Mutating a nanobody against a short subunit dehydrogenase

Target, short subunit dehydrogenase: MNFKDKVVIVTGGGQGIGRCIAQTFASKGAKVVIAEIDDEAGLENEEYIRKNGGEALFVHTDVALEEDVKNMVNKTIETYGKIDILINNAGIGSGGTIYTILSQ

Starting nanobody (VHH): QVQLQESGGGLVQAGSSLRLACAATGSTFSIYIMGWYRQAPGKQRGMVAIISSNGRTVYADSVKGRFTISRDNAKNTVYLQMNSLKPEDTATYYCHARTRDDDDDPDDFEKYWGQGTQVTVSS

Predicted complex (target, then binder):
Amino acid sequence: MNFKDKVVIVTGGGQGIGRCIAQTFASKGAKVVIAEIDDEAGLENEEYIRKNGGEALFVHTDVALEEDVKNMVNKTIETYGKIDILINNAGIGSGGTIYTILSQ
Amino acid sequence: QVQLQESGGGLVQAGSSLRLACAATGSTFSIYIMGWYRQAPGKQRGMVAIISSNGRTVYADSVKGRFTISRDNAKNTVYLQMNSLKPEDTATYYCHARTRDDDDDPDDFEKYWGQGTQVTVSS
């Protein structure tokens, strides 16, 4: 499946399953926003994706905080112009990942 | 196998500046993230500033605009310029490095800490 020119937000995207999801979308041509509370993990995954030829942006995000979620959305639109897909991985625990496809 | 050596700590008055340095020596591997953490008595160790190998930075809110992290990749050395120091900046400052022995496994990171350098800011 090809995600060229899609803008994908992955919450919890610096660690564990979320890190792998972010890298997989980037490898398929997506522009990935890594929404992550752990600054070191988020920055590391951004650098990893970029070194492998992908596009990524780390945004410090605690999904429990409304202001952080607003900032995440604002930074995504400022950088990539849209949001196509939201992978709601943070706060789900180990039980699953929920995604939402947003229209362009 | 990585050794981190901090320098530049000391006792200063509020409003002063200090520059911390941390050199990483040892094995021949990739160092992705370097940074500074601090721990005041009775508190948990907290992030102050981190910098990636390509110069991307993240700062704690309490130090933004006052502290600047930089690195010299040729020397695997990271610096923390601390301006407008406040008594609440008093802490032991620790150098930190996130490294990898093998670039083939993106999840295989090792973390290393220095022994710390004391920064004391008097009013």

The site centres on an acidic helical stretch of the target that presents Asp39, Glu40, Glu44, Glu46 and Glu47 around the hydrophobic Leu43, followed by Tyr48, Arg50 and Lys51. Target Arg19 lies on another helix and Phe58 on a strand. At the start, the binder's Ile33 and Ile50 cover target Leu43 and Glu40, its CDR2 hydrogen-bonds to target Glu47, and its CDR3 reaches target Glu40, Glu44 and Arg19.

Numbering runs sequentially along each chain, with no antibody scheme. Each variant is made from the incumbent, the best design so far, and compared with it. All structures and outcomes here are computed, not measured, and reflect an assessment of the predicted interface.

Variant 1. Y32V/I50W underperforms the starting design in silico by a wide margin. Binder Tyr32 in CDR1 only grazes target Glu47 and Lys51, whereas Ile50 in CDR2 rests against target Asp39, Glu40 and Leu43. The variant has no reliable predicted pose, so its contacts cannot be read. An indole may be too bulky for the isoleucine's place, though the valine could also contribute.

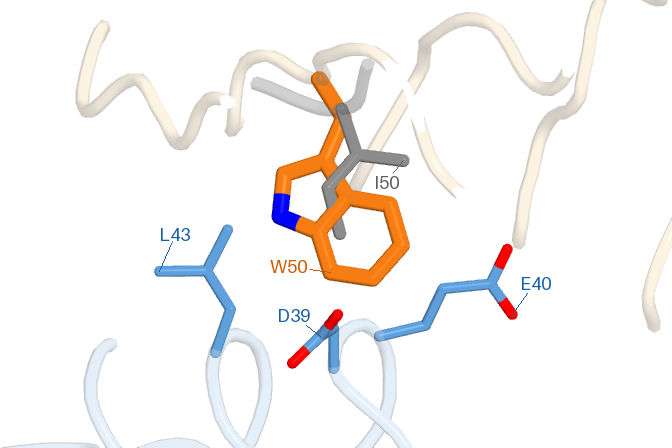
I50W beside target Asp39, Glu40 and Leu43, with the old side chain gray, the new one orange and target residues blue, as in all the close-ups. Throughout, dashed lines are the polar contacts of just the one model drawn; only those that persist from model to model count as bonds in the text.

Variant 2. P106E/F109A, both in CDR3, strongly outperforms the starting design in silico and becomes the incumbent. Binder Pro106 gives up a backbone hydrogen bond to target Arg19 and packing on Tyr48, and Phe109 loses a faint touch on target Glu44. Neither replacement holds a steady contact, although binder Asn54 gains a hydrogen bond to target Glu47. These contacts hardly explain so large a gain; the loop may simply settle differently.

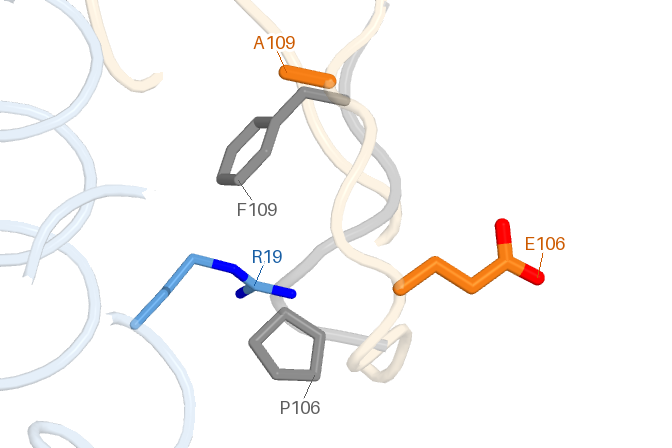
P106E/F109A near target Arg19, with the old binder superimposed on the new pose.

Variant 3. Y32F/V58L underperforms the incumbent in silico. In the incumbent, binder Tyr32 lies against target Glu44, Glu47, Tyr48 and Lys51; phenylalanine, lacking the hydroxyl, keeps only Glu44. Binder Leu58 in CDR2 retains the valine's contact with target Asp39 and adds target Phe58. Binder Ile33 also slips off target Glu44, and Ser53 loses its hydrogen bond to target Glu47, so the losses along the helix seem to outweigh the added contact.

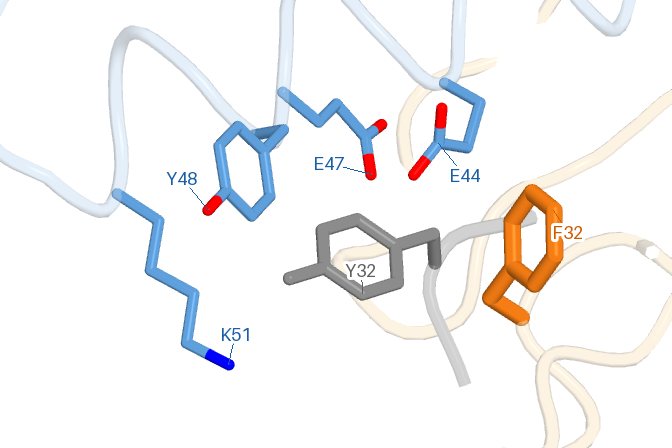
Y32F with target Glu44, Glu47, Tyr48 and Lys51.

Variant 4. With V58M/D102M, the design underperforms badly in silico. Binder Met58 reaches beyond target Asp39 to Leu43 and Phe58, while CDR3 position 102 has no stable contact as either aspartate or methionine. Binder Tyr32 loses target Lys51. The contacts give little reason for a drop this large, but they show that touching more of the target need not improve a design.

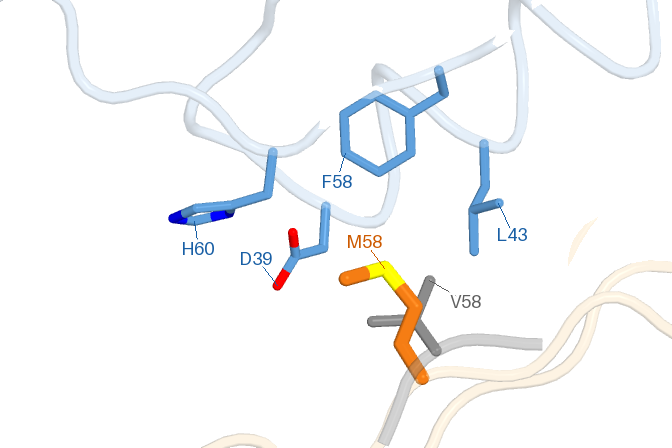
V58M with target Asp39, Leu43, Phe58 and His60.

Variant 5. Y32E/D107L underperforms in silico. Binder Glu32 only brushes target Glu47, surrendering the ring's broad packing, and Leu107 in CDR3 cannot replace the aspartate's salt bridge to target Arg19. Binder Ser53 gains hydrogen bonds to target Glu47 and Lys51, apparently without compensating. Both an added carboxylate beside an acidic helix and a broken ion pair are plausible costs.

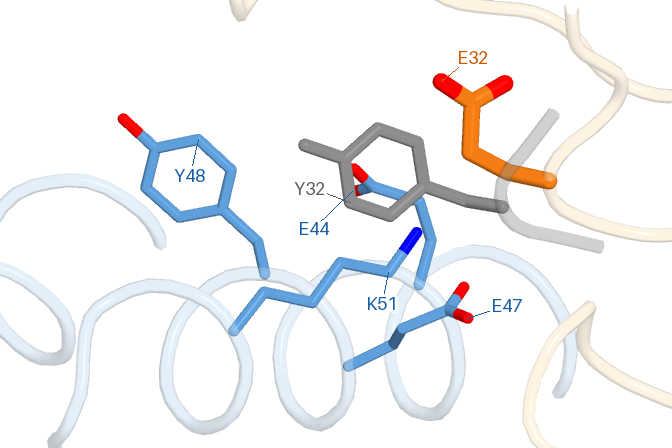
Y32E with target Glu44, Glu47, Tyr48 and Lys51.

Variant 6. R98H/D102N falls far behind, underperforming the incumbent in silico. Binder Arg98 in CDR3 packs against target Glu40 and Glu44 and forms a salt bridge with Glu40. The shorter, mostly neutral histidine keeps only the Glu44 contact. Binder position 102 stays disengaged as asparagine, so the missing salt bridge is the likelier cause, though it is not tested alone.

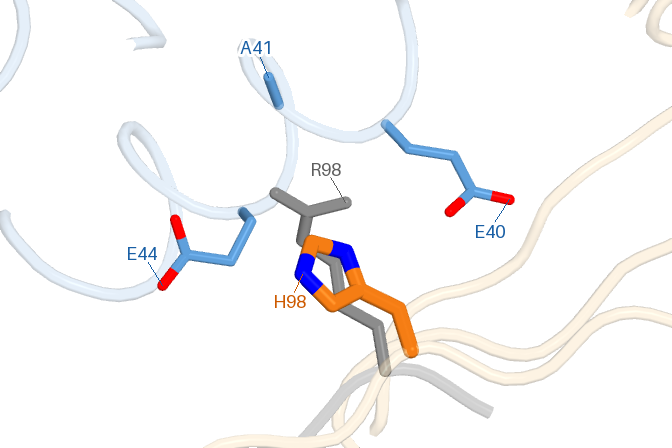
R98H with target Glu40, Ala41 and Glu44.

Variant 7. S53H/R100E underperforms heavily in silico. In the incumbent, binder Ser53 in CDR2 hydrogen-bonds to target Glu47, and Arg100 in CDR3 forms a salt bridge with target Glu44 despite sitting near the like-charged target Arg19. No dependable complex is predicted for the variant. Charge reversal could turn attraction to Glu44 into repulsion, and histidine may not fit where the small serine does.

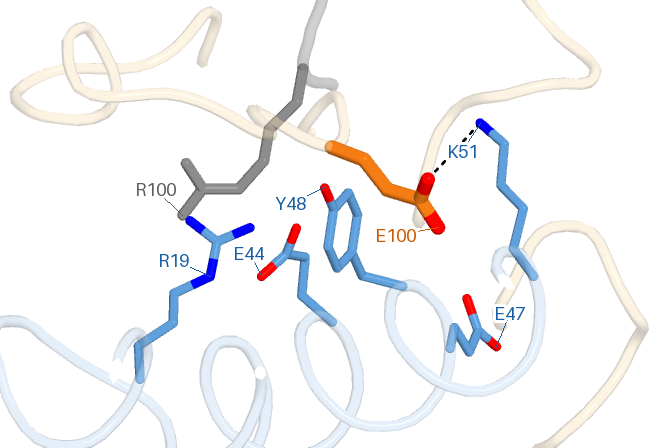
R100E with target Arg19, Glu44, Glu47, Tyr48 and Lys51.

Variant 8. I50Q/D107L greatly underperforms in silico. It replaces binder Ile50, which covers target Asp39, Glu40 and Leu43, with a polar side chain and again removes Asp107's salt bridge to target Arg19. The pose becomes uncertain. Because D107L is compatible with a defined pose in variant 5, suspicion falls on the glutamine, a poor partner for a leucine.

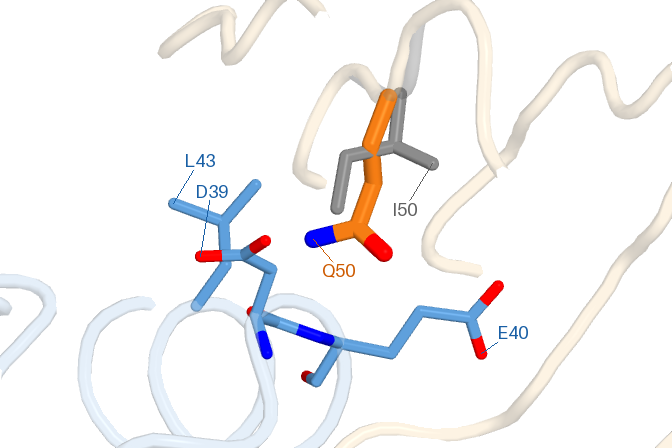
I50Q with target Asp39, Glu40 and Leu43, the variant overlaid on the earlier pose.

Variant 9. For I33V/S52E, the in silico result is severe underperformance. Binder Ile33 in CDR1 sits on target Glu40, Leu43 and Glu44, and Ser52 in CDR2 lies against target Leu43 and Glu47. The variant cannot be placed with confidence. Valine trims a carbon from the hydrophobic contact, while glutamate brings bulk and negative charge next to Glu47; either could be responsible.

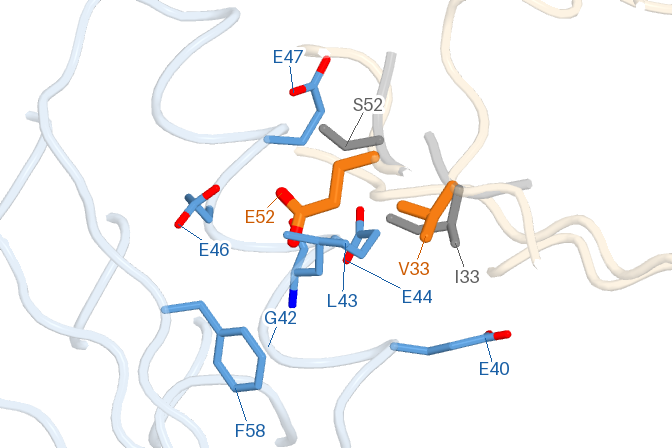
I33V/S52E around target Glu40, Leu43, Glu44 and Glu47, the variant overlaid on the earlier pose.

Variant 10. I50Y/R56Q underperforms by a long way in silico. Besides exchanging binder Ile50 for a ring, it removes Arg56 from CDR2. That arginine packs on target Leu43 and Glu46, pairs with Glu46 and hydrogen-bonds to the backbone of target Phe58, albeit close to the positive target Arg50. No credible pose remains. Crowding by the tyrosine and loss of the ion pair are both possible explanations.

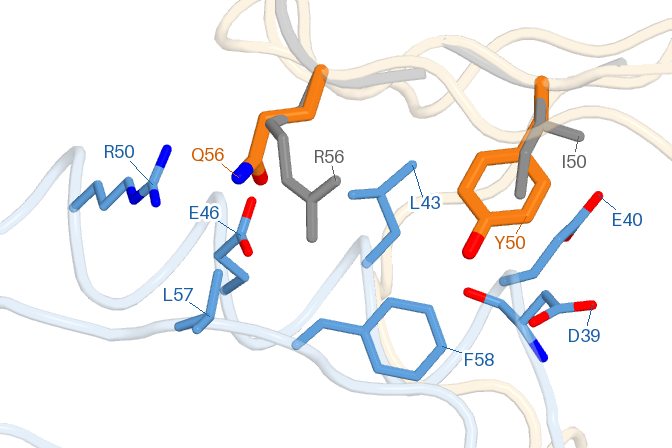
I50Y/R56Q around target Asp39, Leu43, Glu46 and Arg50, the variant overlaid on the earlier pose.

Variant 11. R98Y/D102W underperforms the incumbent in silico. Binder Tyr98 packs on target Glu40, Ala41 and Glu44 but has no charge for the Glu40 salt bridge. Binder Trp102 engages where aspartate does not, hydrogen-bonding to target Glu44 and lying against Tyr48 and Lys51, and binder Val58 picks up target Leu43. Meanwhile binder Tyr32 loses target Glu44, Glu47 and Tyr48, so the tryptophan may largely be displacing existing contacts.

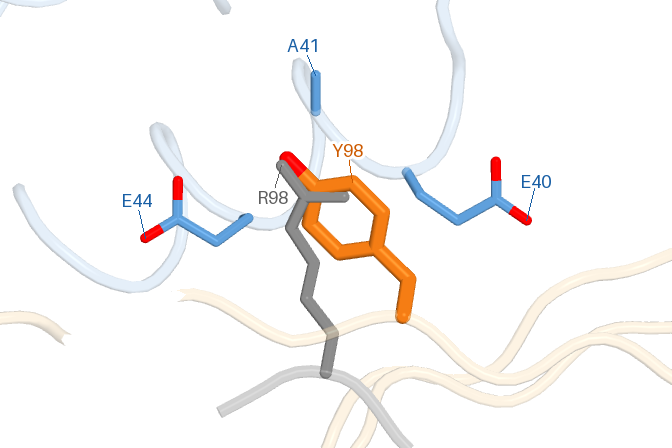
R98Y with target Glu40, Ala41 and Glu44.

Variant 12. S52E/N54P, both in CDR2, underperforms sharply in silico. Binder Ser52 and Asn54 both touch target Glu47 in the incumbent, the asparagine through a hydrogen bond. As in variant 9, a design carrying Glu52 has no trustworthy pose, consistent with crowding or repulsion there. Proline also lacks a hydrogen-bond donor and may distort the turn.

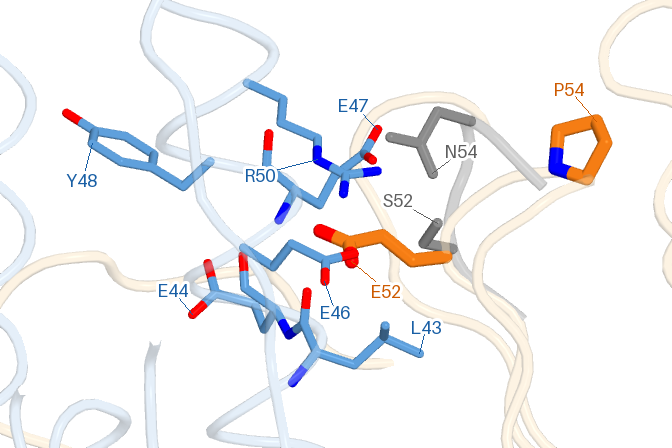
S52E/N54P around target Leu43, Glu46 and Glu47, the variant overlaid on the earlier pose.

Variant 13. In silico, N54F/D105G underperforms. Binder Phe54 still packs on target Glu47 and bonds to it through the backbone, as Ser53 now does too, but the asparagine's polar side chain is gone. Gly105 in CDR3 drops the aspartate's hydrogen bond to target Tyr48, and binder Tyr32 comes away from target Glu44, Glu47 and Tyr48. The cost may lie in this thinner coverage around Tyr48.

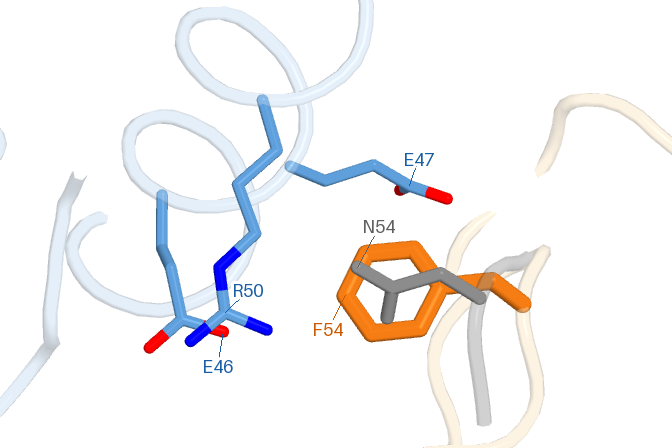
N54F with target Glu46, Glu47 and Arg50.

Variant 14. I33D/S53Q underperforms drastically in silico. Aspartate takes the place of binder Ile33, between target Glu40, Leu43 and Glu44, and glutamine lengthens the Ser53 side chain that bonds to target Glu47. The prediction offers no settled pose. A carboxylate between two glutamates is probably unfavorable, and the larger residue at 53 may add strain.

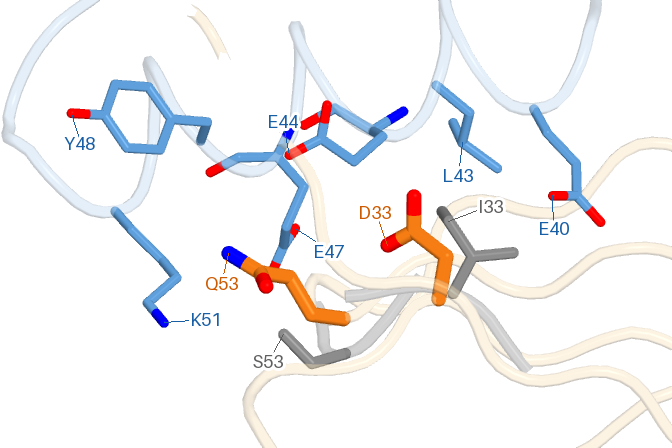
I33D/S53Q around target Glu40, Leu43, Glu44 and Glu47, the variant overlaid on the earlier pose.

Variant 15. S52H/V58I also underperforms by a large margin in silico. Both mutations enlarge CDR2 side chains: binder Ser52 against target Leu43 and Glu47, and binder Val58 against target Asp39. The placement is again unreliable. Since leucine and methionine at 58 both allow a pose, limited room at 52 seems the better explanation, and it would account for the glutamate variants too.

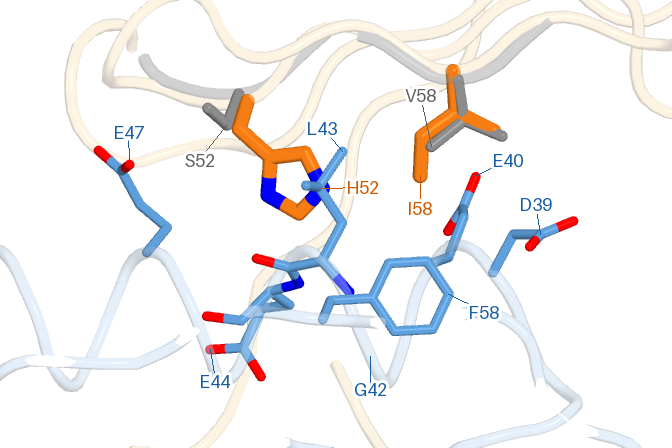
S52H/V58I around target Asp39, Leu43 and Glu47, the variant overlaid on the earlier pose.

Variant 16. Y32W/R100K underperforms in silico. Binder Trp32 holds none of the tyrosine's contacts with target Glu44, Glu47, Tyr48 and Lys51. Lys100 keeps a positive charge yet hardly reaches target Glu44, losing the arginine's salt bridge, and binder Asn54 loses its hydrogen bond to target Glu47. Conserving aromatic character or charge does not necessarily conserve the geometry of a contact.

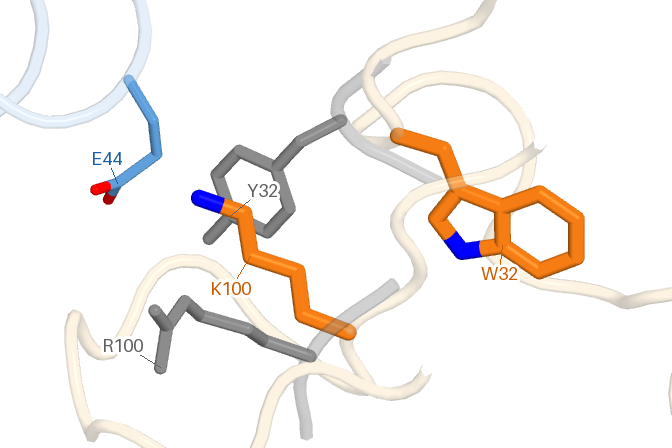
Y32W/R100K near target Glu44, with the old binder superimposed on the new pose.

Variant 17. Y32K/E106P outperforms the incumbent in silico and replaces it. Binder Lys32 packs only on target Glu44, though its charge should suit the acidic helix. The restored Pro106 rests on target Gly16 and Cys20, with a backbone-to-backbone hydrogen bond to Gly16. Binder Ser53 gains hydrogen bonds to target Glu47 and Lys51, and Arg98 adds a salt bridge to target Glu44, while Asn54 loses a hydrogen bond to Glu47. Neither mutation is isolated, but Tyr32's broad packing is evidently dispensable in this setting.

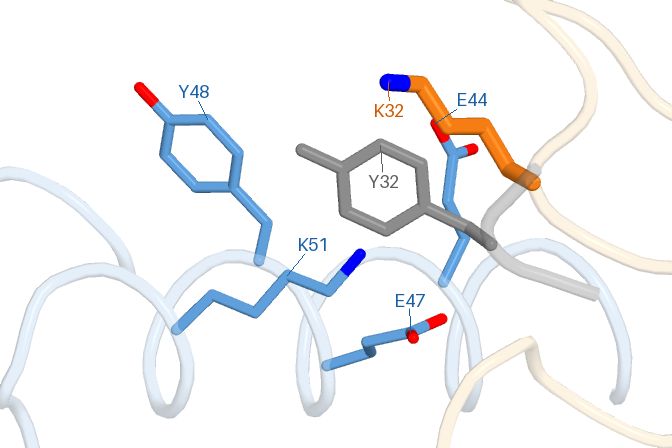
Y32K with target Glu44, Glu47, Tyr48 and Lys51.

Variant 18. R100P/D105N markedly underperforms the new incumbent in silico. Binder Arg100 packs on target Arg19 and Glu44 and pairs with Glu44, which proline scarcely touches. Asn105 loses the aspartate's marginal contact with target Arg19. Further off, binder Ile33 and Ser52 leave target Leu43, and Ser53 loses its backbone bond to target Glu47. A change in CDR3 thus appears to unsettle the centre of the interface.

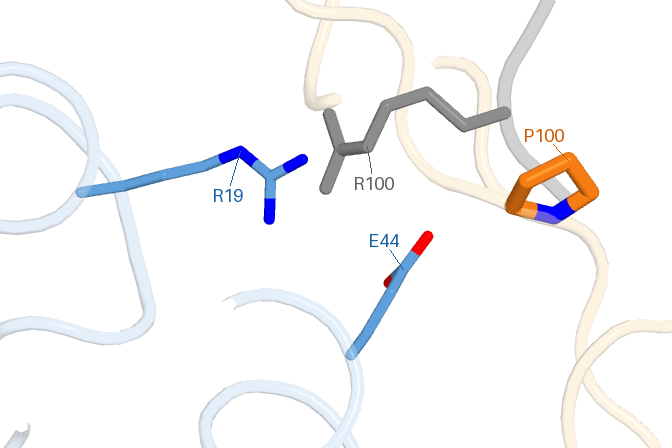
R100P with target Arg19 and Glu44.

Variant 19. I50Y/D108H underperforms steeply in silico, with no confidently modelled complex. Binder Asp108 in CDR3 only skims target Gln15, whereas Ile50 sits firmly on target Asp39, Glu40 and Leu43. Tryptophan, glutamine and tyrosine at binder position 50 all coincide with an uncertain pose, whichever mutation accompanies them. This suggests a need for a compact aliphatic side chain.

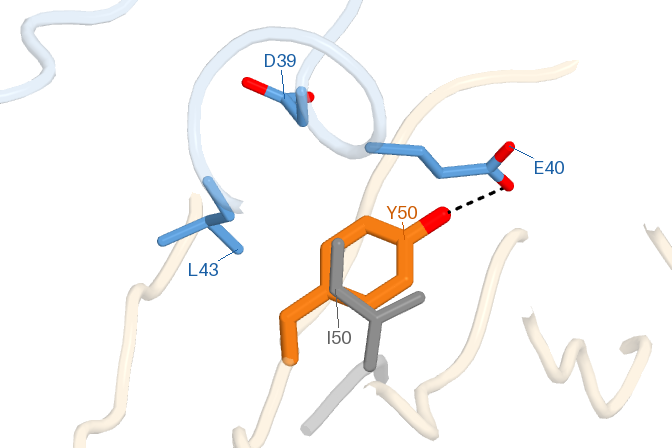
I50Y with target Asp39, Glu40 and Leu43.

The best design overall is variant 17. It differs from the start by Y32K/F109A, since position 106 has returned to proline. It far outperforms the starting design in silico, and its predicted interface is confident.

Final nanobody: QVQLQESGGGLVQAGSSLRLACAATGSTFSIKIMGWYRQAPGKQRGMVAIISSNGRTVYADSVKGRFTISRDNAKNTVYLQMNSLKPEDTATYYCHARTRDDDDDPDDAEKYWGQGTQVTVSS

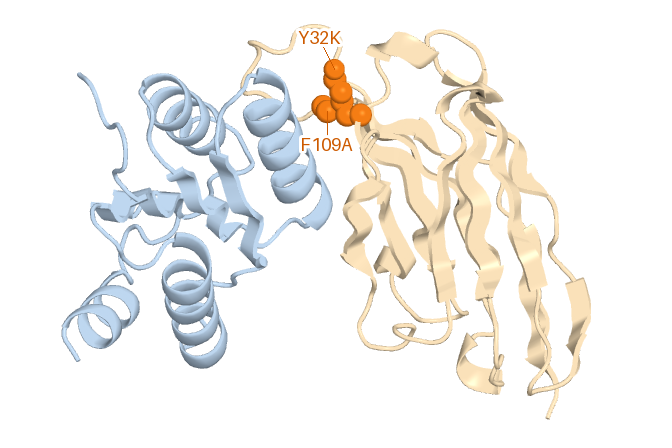
The whole final complex, with the target pale blue, the binder pale orange and side chains that differ from the start as orange spheres.

Because mutations come in pairs, preferences at single positions remain inferences. The predictions favor a compact hydrophobic centre, with binder Ile33 and Ile50 over target Leu43 and Glu40, and Val58 beside target Asp39. They favor small serines at binder positions 52 and 53, the first against target Leu43 and the second hydrogen-bonding to Glu47 and Lys51, with binder Asn54 alongside.

Around this centre, the predictions favor long, positive side chains that meet the target's carboxylates: binder Arg98 with Glu40 and Glu44, Arg100 with Glu44, and Arg56 with Glu46. The best design also has binder Lys32 against target Glu44, a small alanine at 109, and Pro106 on target Gly16 and Cys20. Binder Tyr37 and His96 hydrogen-bond to target Glu40, and Asp103 contacts target Arg19 and Tyr48, but these three are never varied.

The predictions disfavor rings or polar groups at binder position 50, larger residues at 52, 53 and 58, new acidic side chains facing the acidic helix, and replacement of the interface arginines, even by lysine at 100. Added packing does not appear to repay the loss of the salt bridges and hydrogen bonds that hold this helix.